Substitutions in a nanobody designed against a Mytilus C-type lectin domain-containing protein

Target sequence: MLIDFRYPGTTETTFVNTLGADVLPKVTITCGSGWDQFMRSCYHFQFEPKMTWNAAKTDCHRKGGFLVKIDNTVENWFLKSFMIVDKNPSHVWIGAHHSVQESRFIWESDNTMLTYTDWNPGEPNNSQGQEDCVHMSSSITYKWNDIRCSHTFSFICEKH

Starting nanobody (VHH) sequence: QVQLVESGGGLVQAGGSLRLSCAASERTFSTSFMGWFRQAPGKEREFVAAIFSGGDITDYADSVKGRFTISRDNNKNTISLQMNSLKPEDTAVYYCAAFQVRRKGEPGTYFLHWGQGTQVTVSS

Structure prediction before any mutation:
């Protein structure tokens, strides 16, 4: 018996036989230099230079990608794990930000509402005087927090 | 092929304890980031706990903090999950998960692997 473990935001299907061993279809994706592959996405971890959220967004677009959109708990776990064992940056921008027009947080890459989240308890708060952007912070084990977009942080780009 | 073998699931009354183990080959264990996930019927698979290389850094879902403890045994090539103060809401299939790295510090390809799962049932 095969069990489909497809998660939102990935194109890879993971199957498990009746004995529980993983049976993975071969996935042929070439991410190119500077990009790490996980499932069917490529990720660029930009630890330096640090940038504002908008500058990071523009830099990801220039690289042919977008600020990371985190669709599921497995993707979130991969990103945390990578950061913890590599450079362990204090703060990392992701592609979520508050749209004042929509009165909600959305992903900049596709303008969809957040469905999967990993907010630090108590976040996001209701203080909506300015556009807020979302980062992951090592001080809270890379849970998500909203903060002013003008801070300069490391960031993660994604592409397909 | 990467193989992850879970054990230790079962039926337990609320307030009880269970210890899950996940065994891997030496190569898989030394080259993978490992953790535990769970899936209740009709729900999406959710993160439970992870332990990062060296064993000094752990991460837990909010719903299990203070009750569950993840640990690593490099001599047995296992990770374990000690589950205390179990609640009916902890009833799920628990999966060991790993993704392998090729080399630290270089662009790599990371493949996700799952164990077969082990059933934990907590009766009220």
């Amino acid at each position: 018996m095969l069990i489909d473990f497809r998660y939102p935001g990935t194109t890879e299907t993971t199957f498990v036989n009746t004995l529980g061993a993983d049976v993975l279809p071969k996935v042929t994706i070439t991410c190119g230099s500077g990009w790490d592959q996980f499932m069917r996405s490529c990720y660029h971890f930009q630890f330096e230079p640090k940038m504002t959220w908008n500058a990071a967004k523009t830099d990801c677009h220039r690289k042919g990608g977008f600020l990371v959109k985190i669709d599921n708990t497995v993707e979130n776990w991969f990103l945390k794990s990578f950061m913890i064992v590599d450079k362990n940056p204090s703060h990392v921008w992701i592609g979520a930000h508050h749209s004042v027009q929509e009165s909600r947080f959305i992903w900049e890459s596709d303008n969809t509402m957040l469905t999967y989240t990993d907010w630090n308890p108590g976040e996001p708060n209701n203080s909506q005087g300015q556009e807020d952007c979302v980062h992951m912070s090592s001080s809270i084990t890379y849970k998500w927090n909203d903060i002013r977009c003008s801070h300069t942080f490391s960031f993660i780009c994604e592409k397909h | 092929q990467v193989q992850l073998v879970e054990s230790g699931g079962g039926l337990v009354q609320a307030g009880g304890s269970l210890r899950l183990s996940c065994a891997a080959s030496e190569r898989t264990f030394s080259t993978s980031f490992m953790g535990w996930f769970r899936q209740a019927p009709g729900k999406e698979r959710e993160f439970v706990a992870a332990i990062f290389s060296g064993g000094d850094i752990t991460d837990y879902a909010d719903s299990v903090k203070g009750r569950f403890t993840i640990s690593r045994d490099n001599n047995k090539n296992t990770i374990s999950l000690q589950m205390n103060s179990l609640k009916p809401e902890d009833t799920a299939v628990y999966y060991c998960a790993a993704f392998q790295v090729r080399r630290k510090g270089e662009p790599g390809t990371y493949f996700l692997h799952w164990g077969q799962g082990t059933q934990v049932t907590v009766s009220s």

The site centred on a target helix bearing Val74, Trp77, Phe78, Ser81 and Phe82, and a neighbouring strand from Asp36 to Phe38. Binder Phe37, Phe47, Ala50, Ala97 and Phe99 surrounded target Trp77, while the CDR3 backbone hydrogen-bonded to the strand. Binder Asp59 and Asp62 formed salt bridges with target Lys80 and Lys143, respectively.

All structures and binding effects described here were computed, not measured. Numbering is sequential along each chain. Each candidate carried binder substitutions and was compared with its parent, the best design at that point.

(1) With p.Ser53Gly in CDR2, predicted binding was improved. Neither serine nor glycine made a steady target contact, so contacts did not explain the gain. The pose shifted, and glycine's backbone freedom may have helped the loop settle. This candidate became the parent.

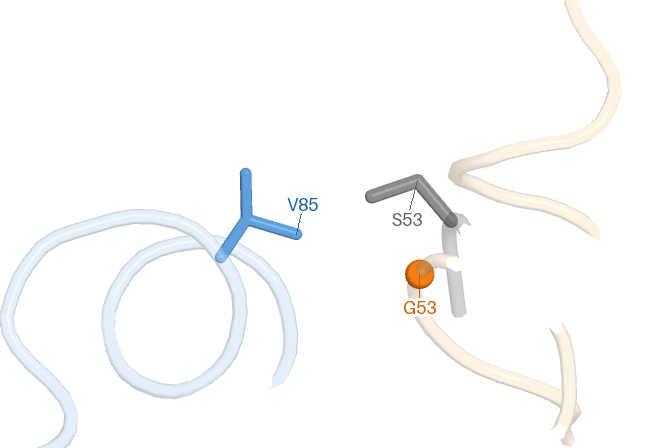
The p.Ser53Gly site, with the old side chain in gray, the new residue in orange and target Val85 in blue. Only one of the repeated predictions is pictured each time, with dashes for its possible hydrogen bonds; some don't hold up in repeat predictions, and the text doesn't count them.

(2) The CDR3 substitution p.Phe99Ile made the nanobody more likely to bind, by the model. Isoleucine lay against target Phe38, Trp77 and Phe78, as phenylalanine had, and in the shifted pose binder Tyr110 also reached target Phe38. A smaller, branched hydrophobe probably fitted this aromatic cluster better. The substitution was carried forward.

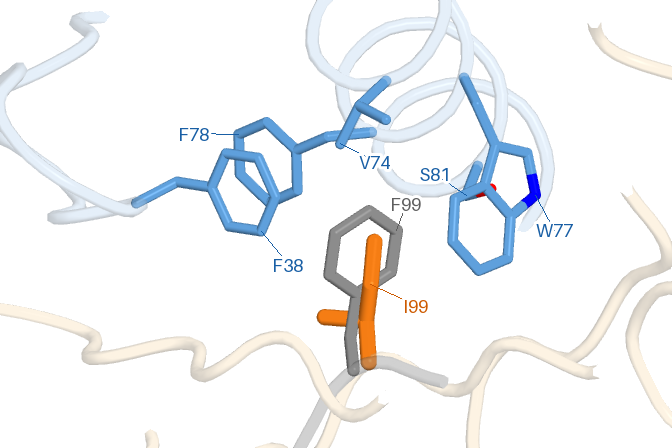
The p.Phe99Ile site with target Phe38, Trp77 and Phe78.

(3) After p.Gly108His in CDR3, predicted binding was essentially unchanged. Histidine preserved the backbone hydrogen bonds to target Asp36 and Gln37, which need no particular side chain. Its added packing against Asp36 brought no evident benefit, and the parent was retained.

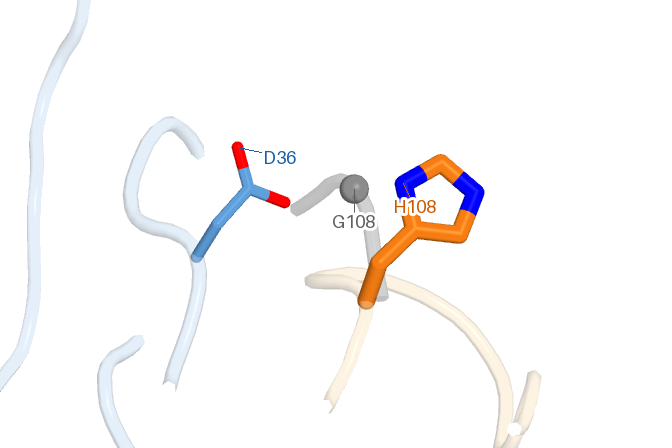
The p.Gly108His site with target Asp36.

(4) With p.Leu112His in CDR3, predicted binding was reduced. Leucine had contacted target Phe38, Met39 and Val74, whereas histidine, in a shifted pose, lost Val74. The polar ring was probably a poorer match for this hydrophobic patch, and it was not kept.

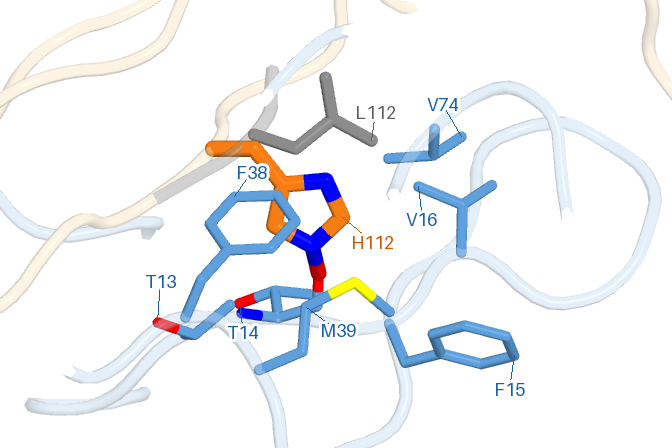
The p.Leu112His site with target Phe38, Met39 and Val74.

(5) A candidate combining p.Phe52Tyr, p.Glu106Thr, p.Tyr110Phe and p.Phe111Asn was more likely to bind, by the model. In CDR2, Tyr52 maintained packing against target Ser81 and Ile84 and, now bearing a hydroxyl, hydrogen-bonded to Trp77 and Ser81. In CDR3, Phe110 preserved the tyrosine's contacts, residue 106 still only grazed the target, and residue 111 still had no steady partner. The pose shifted, bringing binder Ala50 against target Trp77. No substitution could be credited individually, and all four passed into the new parent.

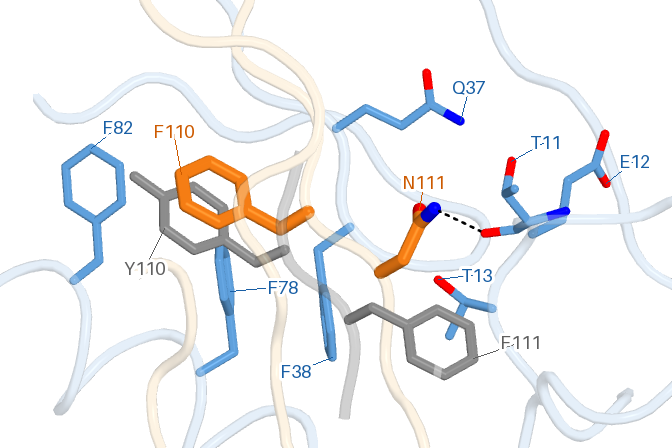
The p.Tyr110Phe and p.Phe111Asn sites with target Gln37, Phe38, Phe78 and Phe82.

(6) The CDR3 substitution p.Pro107Gly left predicted binding about the same. Proline had rested on target Cys31, while glycine, in a shifted pose, only brushed Trp35 and Asp36. The proline contact therefore seemed to contribute little. The parent was retained.

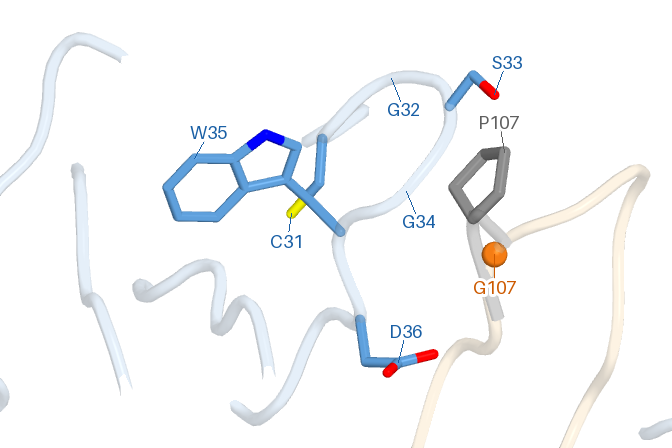
The p.Pro107Gly site with target Cys31, Trp35 and Asp36.

(7) Together, p.Phe33Leu, p.Tyr52Phe, p.Asp59Lys and p.Ile99Thr greatly reduced predicted binding. The CDR2 charge reversal replaced the salt bridge to target Lys80 with a positive charge near Lys80 and Lys143, although binder Lys59 paired with target Asp118. Binder Thr99 scarcely reached the aromatic cluster, residues 33 and 52 changed partners along the helix, and Asp62 lost its salt bridge as the pose moved. Charge repulsion and lost hydrophobic packing were plausible but inseparable causes. The candidate was discarded.

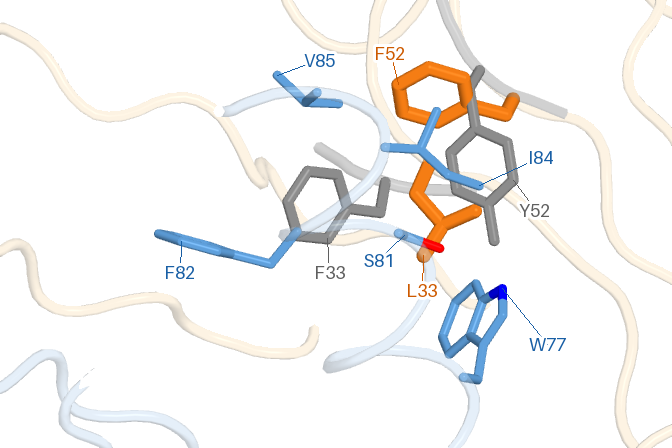
The p.Phe33Leu and p.Tyr52Phe sites with target Trp77, Ser81, Ile84 and Val85.

(8) With p.Ile99Arg alone, the nanobody was far less likely to bind, by the model. Arginine still lay against target Trp77 and Phe78 and hydrogen-bonded to Ser81, but the pose shifted and both it and binder Phe110 lost target Phe38. New contacts, including a salt bridge from binder Arg102 to target Asp36, did not compensate. Burying a charge among aromatic rings was probably costly, and Ile99 stayed.

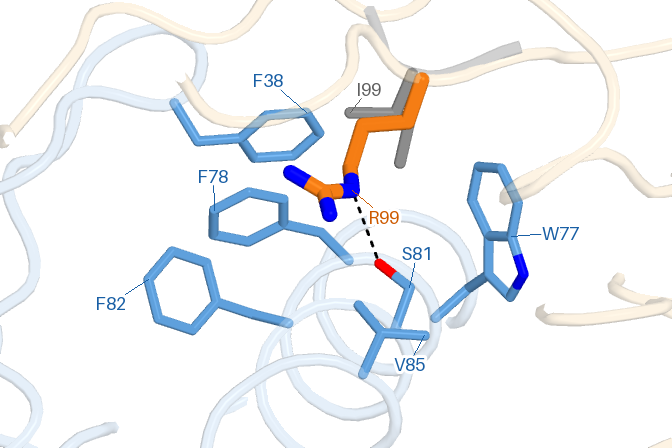
The p.Ile99Arg site with target Phe38, Trp77, Phe78 and Ser81.

(9) Following p.Gly55Thr in CDR2, predicted binding was similar to the parent's. Threonine reached target Leu2, where glycine had no steady contact. Meanwhile, binder Tyr52 lost its hydrogen bonds and Phe110 left target Asp36. Either the changes offset one another or these contacts mattered little. The substitution was not adopted.

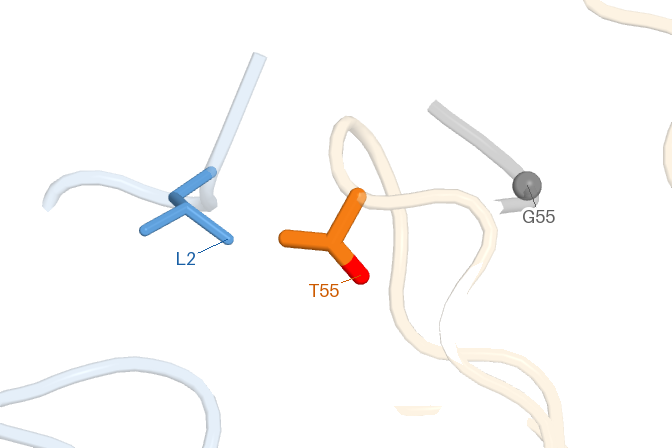
The p.Gly55Thr site with target Leu2, the parent overlaid on the new pose.

(10) With p.Leu112Ile, predicted binding was effectively unchanged. Isoleucine held target Phe38 and Val74 but gave up Met39. Set beside the histidine result, this suggested that aliphatic character and contact with Val74 mattered more than Met39. The parent kept Leu112.

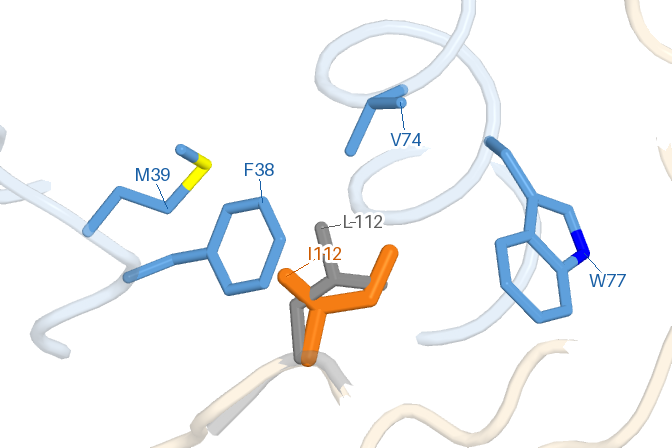
The p.Leu112Ile site with target Phe38, Met39 and Val74, the parent overlaid on the new pose.

(11) A candidate combining p.Ala97Trp, p.Ile99Phe, p.Gly108Lys and p.Leu112Asn, all in CDR3, was far less likely to bind, by the model. It could not be placed reliably on the target, so its contacts were unknown. Tryptophan may have crowded target Trp77, where alanine had fitted, and asparagine may have suited the Val74 patch poorly, but neither effect was isolated. The parent was retained.

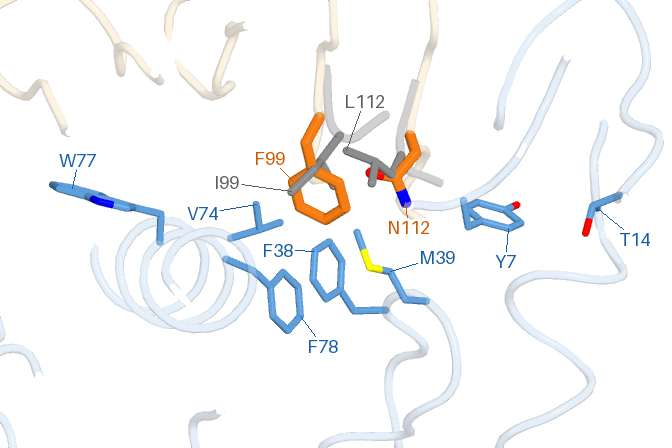
The p.Leu112Asn and p.Ile99Phe sites with target Phe38, Val74, Trp77 and Phe78.

(12) With p.Tyr52Asn, p.Ala97Val, p.Thr106Lys and p.Phe110Ile, predicted binding was sharply reduced. Binder Asn52 lost the tyrosine's hold on the helix, Ile110 lost target Phe38, and binder Leu112 left target Val74 as the pose shifted. Binder Val97 still met target Trp77, and Lys106 only skimmed target Asp36. Removing the aromatic rings may have thinned the packing, though the causes could not be separated. None of the substitutions was kept.

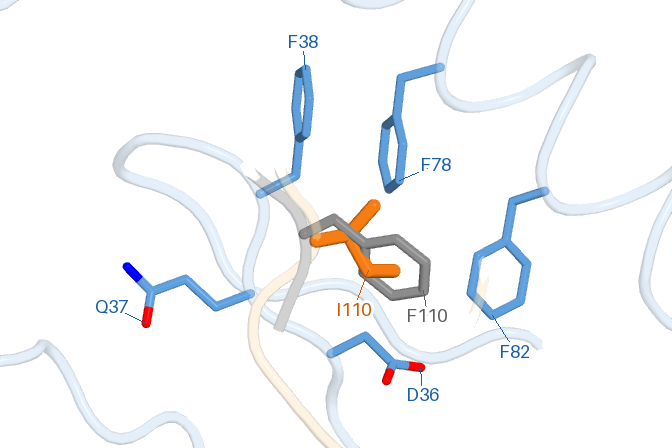
The p.Phe110Ile site with target Asp36, Phe38, Phe78 and Phe82.

(13) Together, p.Gly35Val, p.Ala50Phe, p.Phe110Leu and p.Asn111Lys made the nanobody much less likely to bind, by the model. It adopted a different pose, in which binder Leu110 retained target Phe78 and Phe82 but lost the strand, including the backbone bond to Gln37. Binder Phe50 contacted target Trp77, while binder Val35 and Lys111 made little or no contact. Extra bulk beside Trp77 may have helped displace the nanobody. The parent stood.

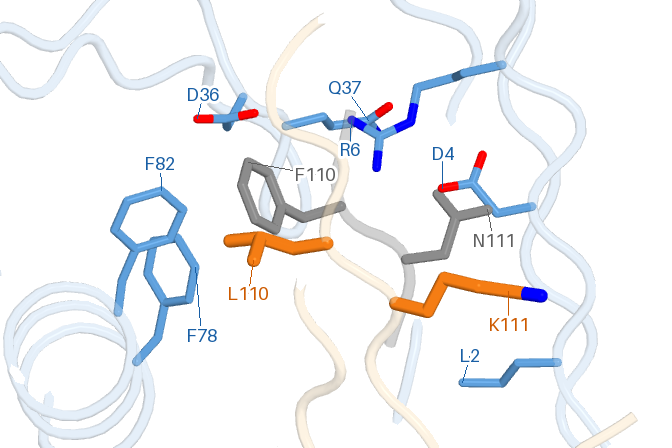
The p.Phe110Leu and p.Asn111Lys sites with target Asp4, Gln37, Phe78 and Phe82.

(14) After p.Thr106Asp, predicted binding was about the same. Threonine had only grazed target Ser33 and Gly34, whereas aspartate, in a shifted pose, hydrogen-bonded to Ser33 and the Gly34 backbone. Such bonds at an interface's edge may merely replace bonds to water. The parent kept Thr106.

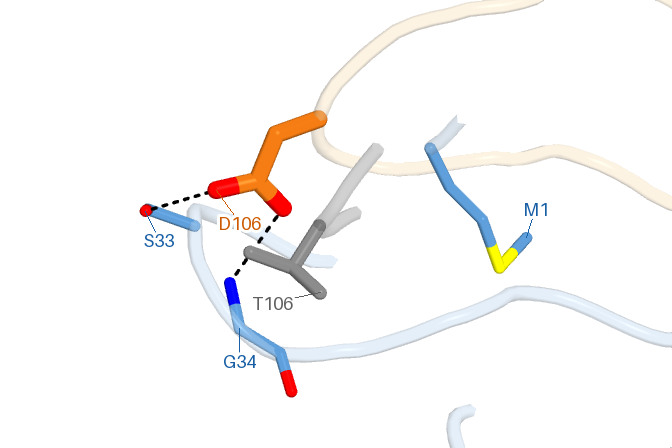
The p.Thr106Asp site with target Ser33 and Gly34, the parent overlaid on the new pose.

(15) Combining p.Phe33Leu, p.Tyr52Asp, p.Pro107Val and p.Leu112Ala greatly reduced predicted binding. Binder Leu33 lost target Phe82, Asp52 had no steady partner, Val107 lost target Cys31, and Ala112 lost target Met39 and Val74. The shifted pose also broke binder Asp62's salt bridge and Gly108's backbone bond to target Gln37. Cumulative loss of packing was a likely cause, and the candidate was discarded.

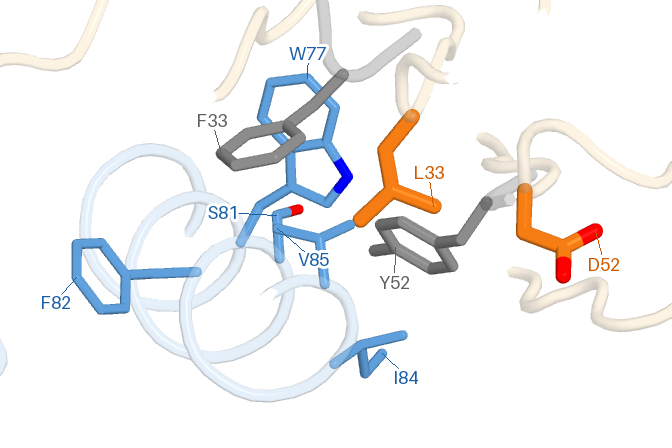
The p.Phe33Leu and p.Tyr52Asp sites with target Trp77, Ser81, Phe82 and Ile84.

(16) With p.Thr109Pro in CDR3, predicted binding was essentially unchanged. Proline lay against target Gln37 as threonine had, but the pose shifted. Binder Gly108 lost its backbone bonds to the strand, and Phe110 lost target Phe38. In possible compensation, binder Lys104 met target Phe82 and formed a salt bridge with Asp86, while the binder's Gly105 backbone bonded to target Asp36. The parent was retained.

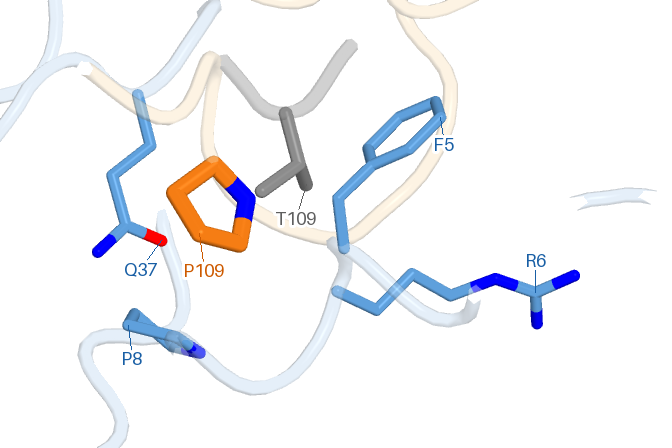
The p.Thr109Pro site with target Phe5, Arg6, Pro8 and Gln37.

The best design was candidate 5, carrying p.Phe52Tyr, p.Ser53Gly, p.Phe99Ile, p.Glu106Thr, p.Tyr110Phe and p.Phe111Asn. Its predicted binding was greatly improved over the starting nanobody's, and its interface was modelled with confidence.

Final sequence: QVQLVESGGGLVQAGGSLRLSCAASERTFSTSFMGWFRQAPGKEREFVAAIYGGGDITDYADSVKGRFTISRDNNKNTISLQMNSLKPEDTAVYYCAAIQVRRKGTPGTFNLHWGQGTQVTVSS

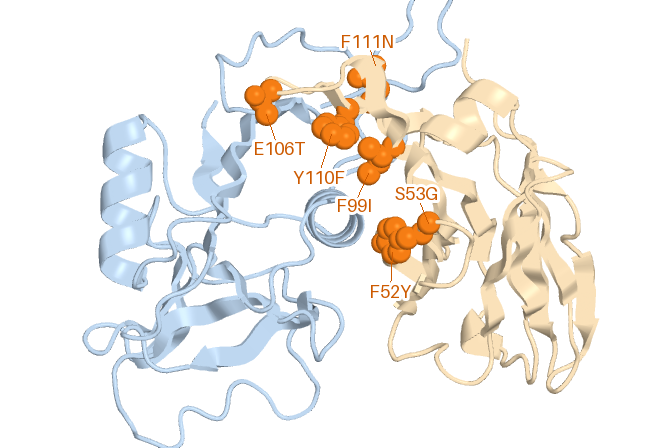
The final complex, with the target in pale blue, the binder in pale orange and side chains differing from the start as orange spheres.

Overall, the predictions favored hydrophobic coverage of target Phe38, Val74, Trp77, Phe78 and Phe82. Single substitutions supported isoleucine at binder position 99, leucine or isoleucine at 112, and glycine at the noncontacting position 53. Combined substitutions suggested, less directly, keeping aromatic residues at 33, 52 and 110, small residues at 35, 50 and 97 around target Trp77, and aspartate at 59 opposite target Lys80. Binder framework residues Phe37, Phe47, Asp62 and Trp114 also supported the interface but were never varied. Extra contacts from positions 55, 106 and 108 brought no net gain. The predictions disfavored a positive charge at 99, a polar residue at 112, and combinations that stripped packing from the helix or added bulk beside target Trp77.